Mutations at the interface of a minibinder and a HEAT repeat protein

The starting design is a 74-residue minibinder that rests two helices against its target, a HEAT repeat domain-containing protein from the Terrabacteria group.

Starting design: NEEELSDEQEDAVIESILEFEKKYGGELTSAEYQSLRERFRESKVYLMSEEEREALFRELAEELRAARAAAAAQ

Target: MSNFVDETPANIKELVKQAGDKTSWRNRVQAVNELGKWRCQQSKDVLWRLSVNDLVYDVREEAFRKLQAFGEKVFLGKKKKGHIIKDINKKVLRVRDSFKAEFTIEEFKEKFKQLLPEAYDVYQYEKGEKFEEWINNVLNSAPKKN

Predicted starting complex, target first:
Amino acid sequence: MSNFVDETPANIKELVKQAGDKTSWRNRVQAVNELGKWRCQQSKDVLWRLSVNDLVYDVREEAFRKLQAFGEKVFLGKKKKGHIIKDINKKVLRVRDSFKAEFTIEEFKEKFKQLLPEAYDVYQYEKGEKFEEWINNVLNSAPKKN
Amino acid sequence: NEEELSDEQEDAVIESILEFEKKYGGELTSAEYQSLRERFRESKVYLMSEEEREALFRELAEELRAARAAAAAQ
Repeated sequence: MSNFVDETPANIKELVKQAGDKTSWRNRVQAVNELGKWRCQQSKDVLWRLSVNDLVYDVREEAFRKLQAFGEKVFLGKKKKGHIIKDINKKVLRVRDSFKAEFTIEEFKEKFKQLLPEAYDVYQYEKGEKFEEWINNVLNSAPKKN
Repeated sequence: NEEELSDEQEDAVIESILEFEKKYGGELTSAEYQSLRERFRESKVYLMSEEEREALFRELAEELRAARAAAAAQ
């Protein structure tokens, strides 16, 4: 998207909220694309924050591209090493231990998403087709406590 | 943004949901989980005394029961 206007859209508050939706990186990318049409201070602030801090590369890259189009002097940081979310294995195991009975991988993913939506969003993105393999590896790393 | 919580505050919200589920909820639906999450964040459950937290749990349990009863009547 190469065109923008120097105006604040009427729905700026809704766009800012959507850009902070930690349950869906795709929703944040959609907000970034819309914010990129409006070169206003709120757009710049949000896009800058996402380009530096968002845990999902596609969100960082898209925010970076919009800032470049605005004429901002920015660079795209490299991927964070190690655990992207602090204590992620412990958090995943807590979800497992919340089940009272046997569960399927699909039941696990649903509860994981409900309890830890940011972690779900980030790791679904990072692991892609290996997401379920990663989950199983974490679940097998420690015996179940109940 | 008023929705930003520290890792410790997020953990407290998650623990409150799980404790509520154990005490009152049986199996919660997706909509019920999202409602509880929002209510615990809005109330700032991580800042509550034990007494305030127990009062909130009882209030939410009554609301859950009423909402489930209303849905069953439809």

All structures are models, and the effects on binding are computed from them, not measured.

On the binder's first helix, I14, I17 and L18 gather around target L115, with I14 also reaching L116 and L18 reaching R94. Salt bridges flank this patch, joining binder D11 to target K91 and R94, E15 to R94, and E21 to K111. On the second helix, S30 hydrogen-bonds to target E110, Y33 lies against Q114, and R37 against P117. Binder E4, in a loop, pairs with target K22. Each variant is made from, and compared with, the best design so far, called the parent.

Y33S scores below the parent. Serine removes the ring that lies against target Q114, and the variant cannot be placed reliably on the target. The small side chain probably leaves too much of that surface uncovered.

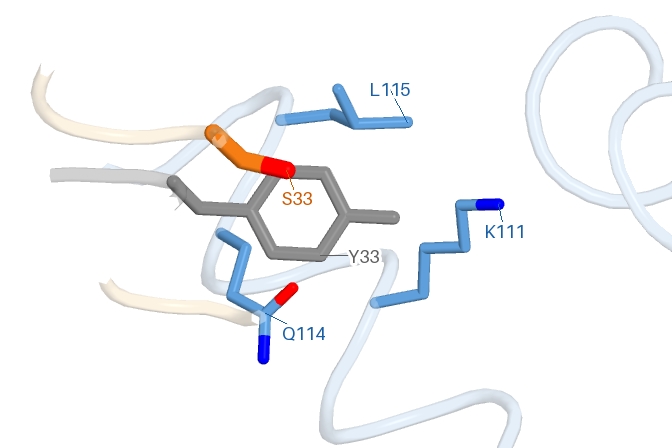
Y33S near target K111, Q114 and L115, with the old side chain in gray, the new one in orange and target residues in blue. These views use one predicted model apiece and draw its polar contacts as dashes; the text counts only contacts that most of the models share.

With Y33L and R37W together, the modelled interface deteriorates. The residues that meet target Q114 and P117 are both replaced by hydrophobic side chains of different shape. The resulting binding mode is uncertain, and neither mutation can be blamed alone.

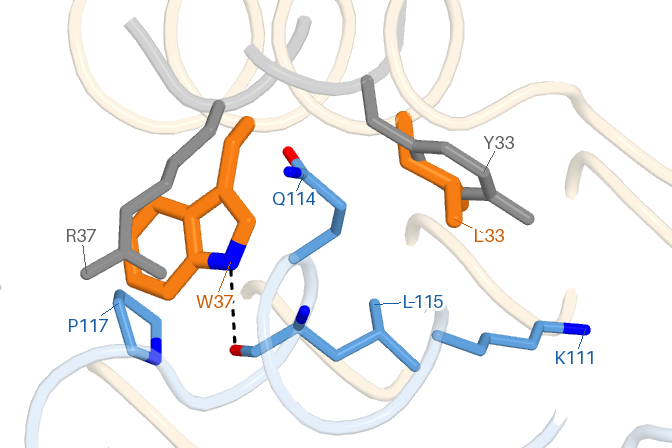
Y33L and R37W beside target K111, Q114, L115 and P117.

I17E is predicted to weaken binding. Isoleucine makes a nonpolar contact with target L115, and a carboxylate would probably be costly to bury there, although the model gives no dependable position for it.

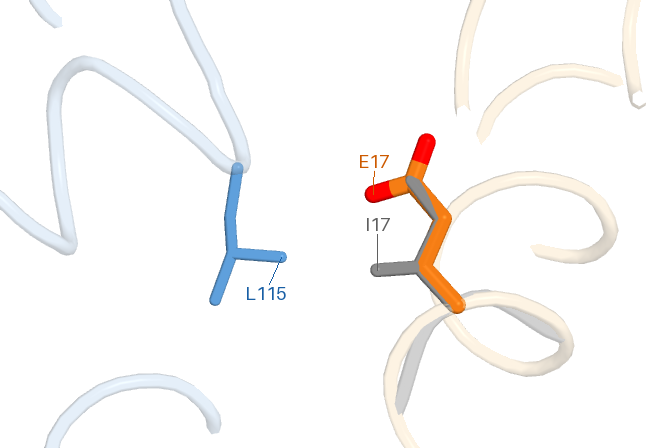
I17E, overlaid on the parent's pose, beside target L115.

R37K scores about level with the parent and is not kept. Lysine retains the charge but trades arginine's packing against target P117 for a glancing contact with L115. Binder E15 gains packing against R94, while the links from binder E4 to K22 and from S30 to E110 disappear.

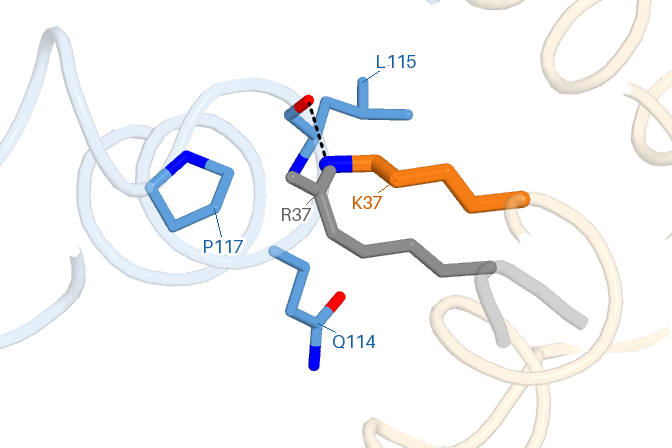
R37K with target Q114, L115 and P117.

Combining I17L and R37W gives a variant that scores below the parent. Leucine changes the branching next to target L115, and tryptophan adds bulk where arginine meets P117. Their new contacts are unresolved. R37W is common to both unfavorable pairs, which makes it a suspect without isolating its effect.

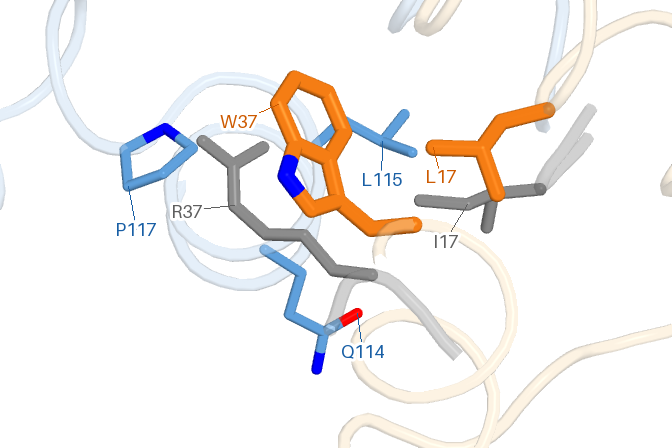
I17L and R37W near target Q114, L115 and P117.

E4R leaves predicted binding essentially unchanged, and the parent stays. Reversing the charge removes the salt bridge to target K22, and arginine finds no lasting partner, while binder E15 gains packing against R94. The loop's salt bridge therefore seems dispensable.

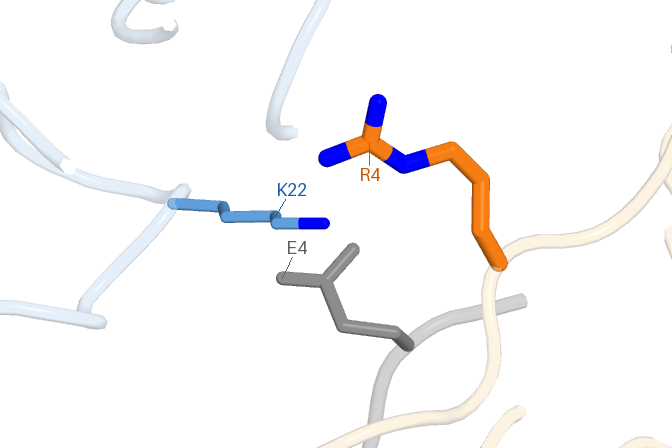
E4R and target K22.

The modelled interface deteriorates with R37Y. A flexible, charged side chain against target P117 gives way to a rigid phenol, and no clear docking arrangement emerges. The ring may be too bulky for this site.

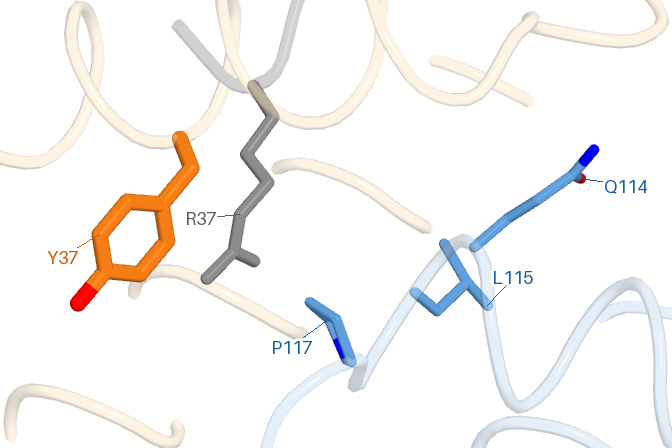
R37Y beside target Q114, L115 and P117.

E4L scores much like the parent and is set aside. Leucine only brushes target K22 and cannot form glutamate's salt bridge, again suggesting that this ion pair contributes little.

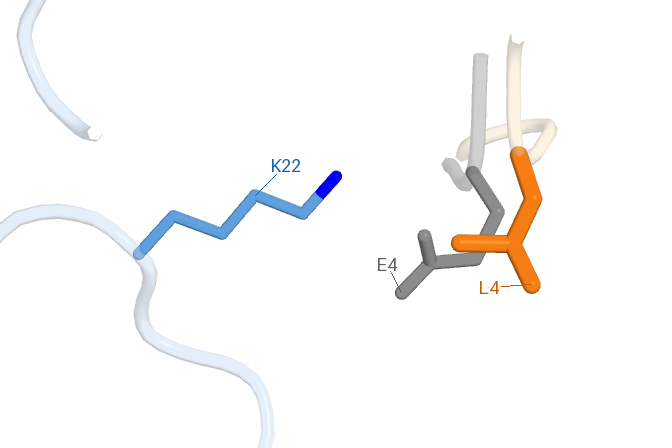
E4L and target K22.

D7E makes no appreciable difference to predicted binding. Aspartate grazes target K86, whereas the longer glutamate lies against it and forms a salt bridge with K91. Binder E15 also gains contact with target R94, as do S30 and R37 with Q114. The added contacts do not explain the flat result, and the mutation is not retained.

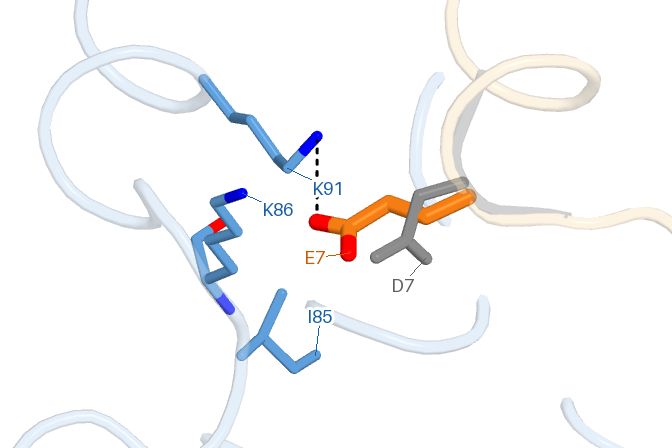
D7E among target I85, K86 and K91.

Together, E15I and I17L are predicted to weaken binding. The first removes the charge that pairs with target R94, and the second reshapes a side chain touching L115. The complex is too uncertain to read, and either change could be responsible.

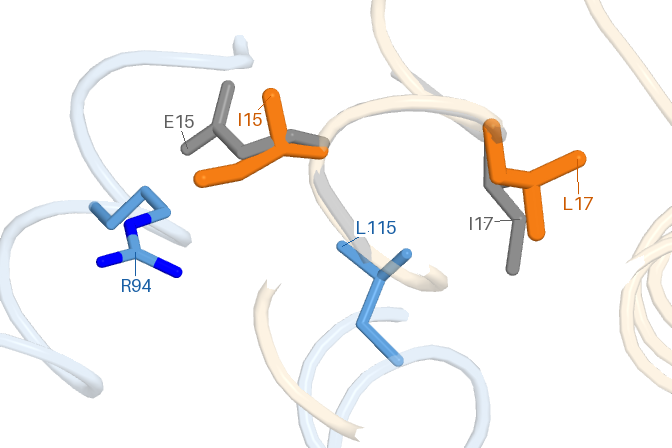
E15I and I17L, overlaid on the parent's pose, with target R94 and L115.

R37F scores below the parent. Like tyrosine, phenylalanine replaces the arginine at target P117 and leaves the binder without a well-defined placement. This points to the six-membered ring, more than tyrosine's hydroxyl, as the likely difficulty.

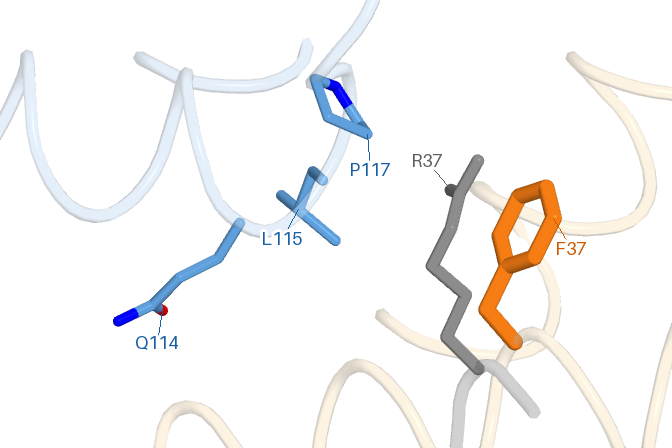
R37F beside target Q114, L115 and P117.

With I14T, the modelled interface improves, and this variant becomes the parent. Isoleucine packs against target L115 and L116, whereas threonine, also branched but carrying a hydroxyl, hydrogen-bonds to the L115 backbone. Binder R37 gains a hydrogen bond to the Q114 backbone, and D11 loses its bridge to R94. Satisfying the target's backbone polar groups at the end of a helix plausibly outweighs the losses.

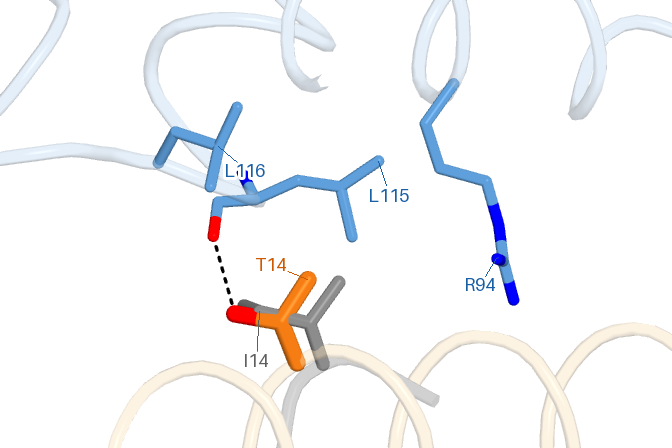
I14T with target R94, L115 and L116.

E21I scores far below the new parent. Isoleucine cannot maintain the salt bridge to target K111, and the model no longer settles on a binding mode. The size of the drop suggests that this charge pair helps hold the first helix in position.

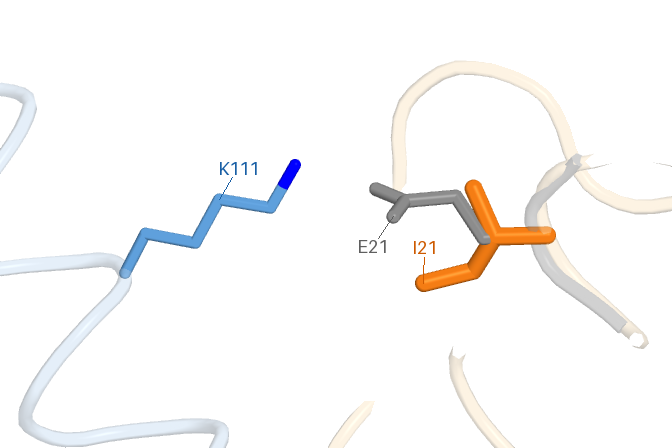
E21I, overlaid on the parent's pose, beside target K111.

E15Q is predicted to weaken binding. Glutamine still lies against target R94, but the salt bridge is gone. Because the two side chains are nearly the same size, charge appears to be what matters here.

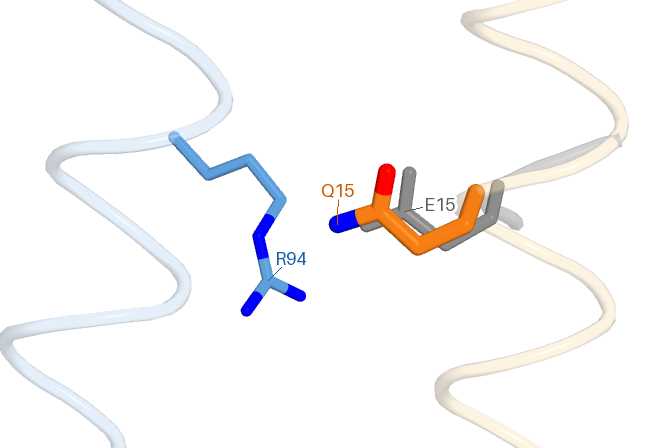
E15Q and target R94.

The pair E4R and D7W scores above the parent, and both are carried forward. Where aspartate scarcely reaches target K86, tryptophan spreads over L55, I85 and K86. Binder R4 exchanges the bridge to K22 for one to target E118, though it stays near K22's like charge. Elsewhere, binder E8 pairs with K86 and T14 packs against L116, while binder E10 comes close to the acidic E118 and S30 loses its bond to E110. E4R alone was neutral in an earlier parent, so the broad indole surface is the likelier source of the gain, but D7W is not tested separately.

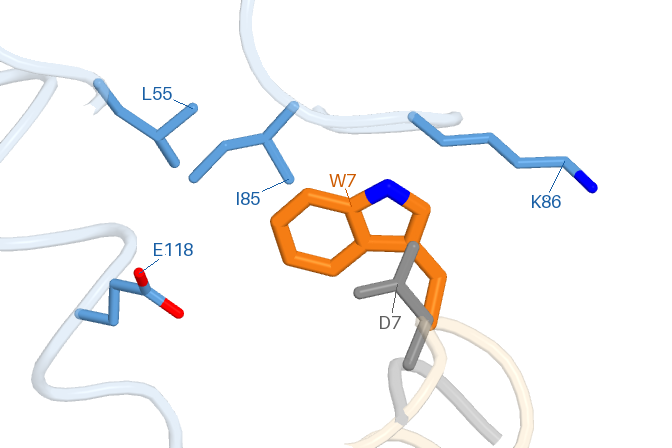
D7W with target L55, I85, K86 and E118.

L18I is predicted to strengthen binding and joins the parent. Isoleucine keeps leucine's contacts with target R94 and L115 and adds S98. Moving the branch closer to the backbone seems to fit the same nonpolar volume more closely to this surface.

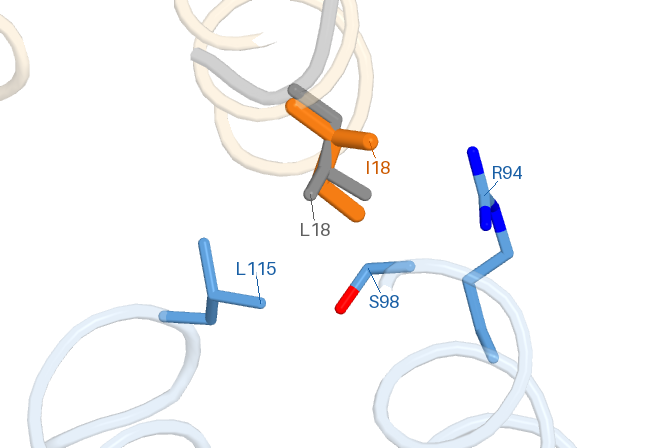
L18I among target R94, S98 and L115.

With R4P and R37K, the modelled interface deteriorates sharply. Proline removes the charge that pairs with target E118 and restricts the loop, while lysine replaces an arginine that meets the Q114 backbone and P117. No trustworthy geometry results. The earlier neutrality of R37K casts suspicion on proline, but R37 has since gained its backbone bond, so either could matter.

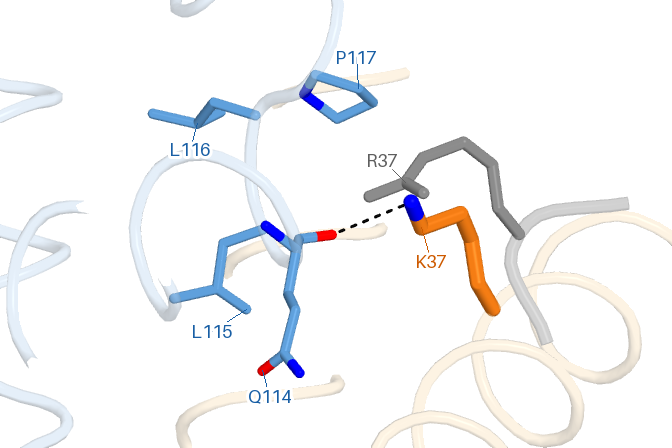
R37K near target Q114, L115, L116 and P117.

R37H scores above the parent and is kept. Histidine preserves both the hydrogen bond to the target's Q114 backbone and the packing against P117, and binder D11 regains its bridge to R94. A compact ring with a hydrogen-bond donor may fit where phenylalanine and tyrosine did not, although those were tried in an earlier parent.

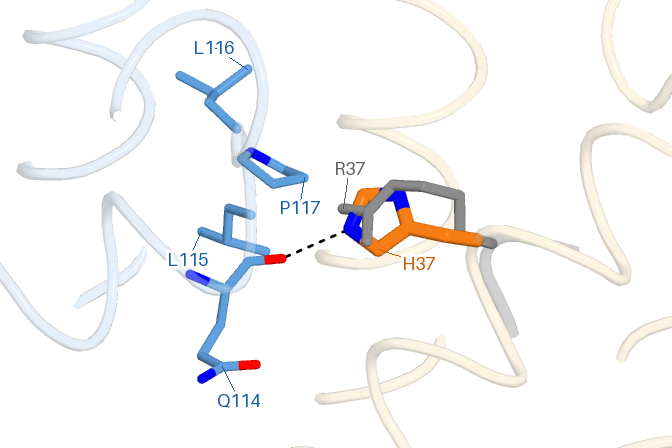
R37H near target Q114, L115, L116 and P117.

E2T with Y33F scores about the same as the parent, and neither is adopted. Threonine lightly touches target R49, where glutamate had no stable partner. Phenylalanine keeps tyrosine's packing against Q114 and L115 but not its contact with K111 in this parent. Binder H37 gains a bond to the L115 backbone, while D11 loses its bridge to R94 and I17 its contact with L115. These changes may offset one another.

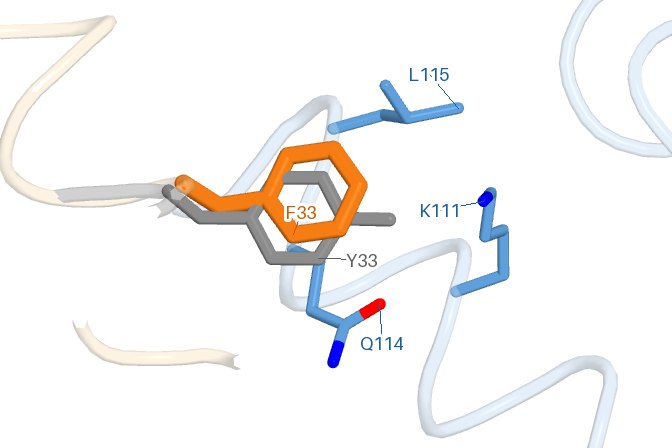
Y33F beside target K111, Q114 and L115.

The best design overall carries E4R, D7W, I14T, L18I and R37H. It scores far above the starting design, and its interface is modelled with confidence.

Final design: NEERLSWEQEDAVTESIIEFEKKYGGELTSAEYQSLHERFRESKVYLMSEEEREALFRELAEELRAARAAAAAQ

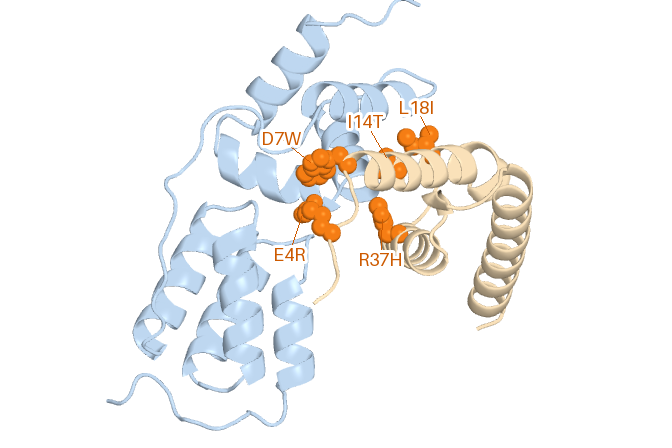
The final complex, with the target in pale blue, the binder in pale orange and side chains that differ from the start as orange spheres.

Against this target, the predictions favor a nonpolar center on target L115, bordered by acidic residues that face the target's lysines and arginine. Isoleucines at binder positions 17 and 18 supply that center, with an aromatic ring at 33 covering Q114 and L115. Glutamate is favored at 21, opposite K111, and at 15, opposite R94, while binder E8 and D11 extend the pairing to K86 and K91.

Near target residues 114 to 117, compact polar side chains do well. Histidine at 37 bonds to the backbone, and threonine is preferred to isoleucine at 14, although in the final model its contact is packing against L116. Tryptophan at 7, covering I85 and K86, is favored in combination with arginine at 4, an otherwise fairly tolerant position.

The predictions argue against removing the charge at 15 or 21, introducing an acid at 17, shrinking 33 to serine, or placing a large aromatic ring at 37. Leucine at 17 or 33 and proline at 4 also warrant caution, though each appears only alongside another mutation.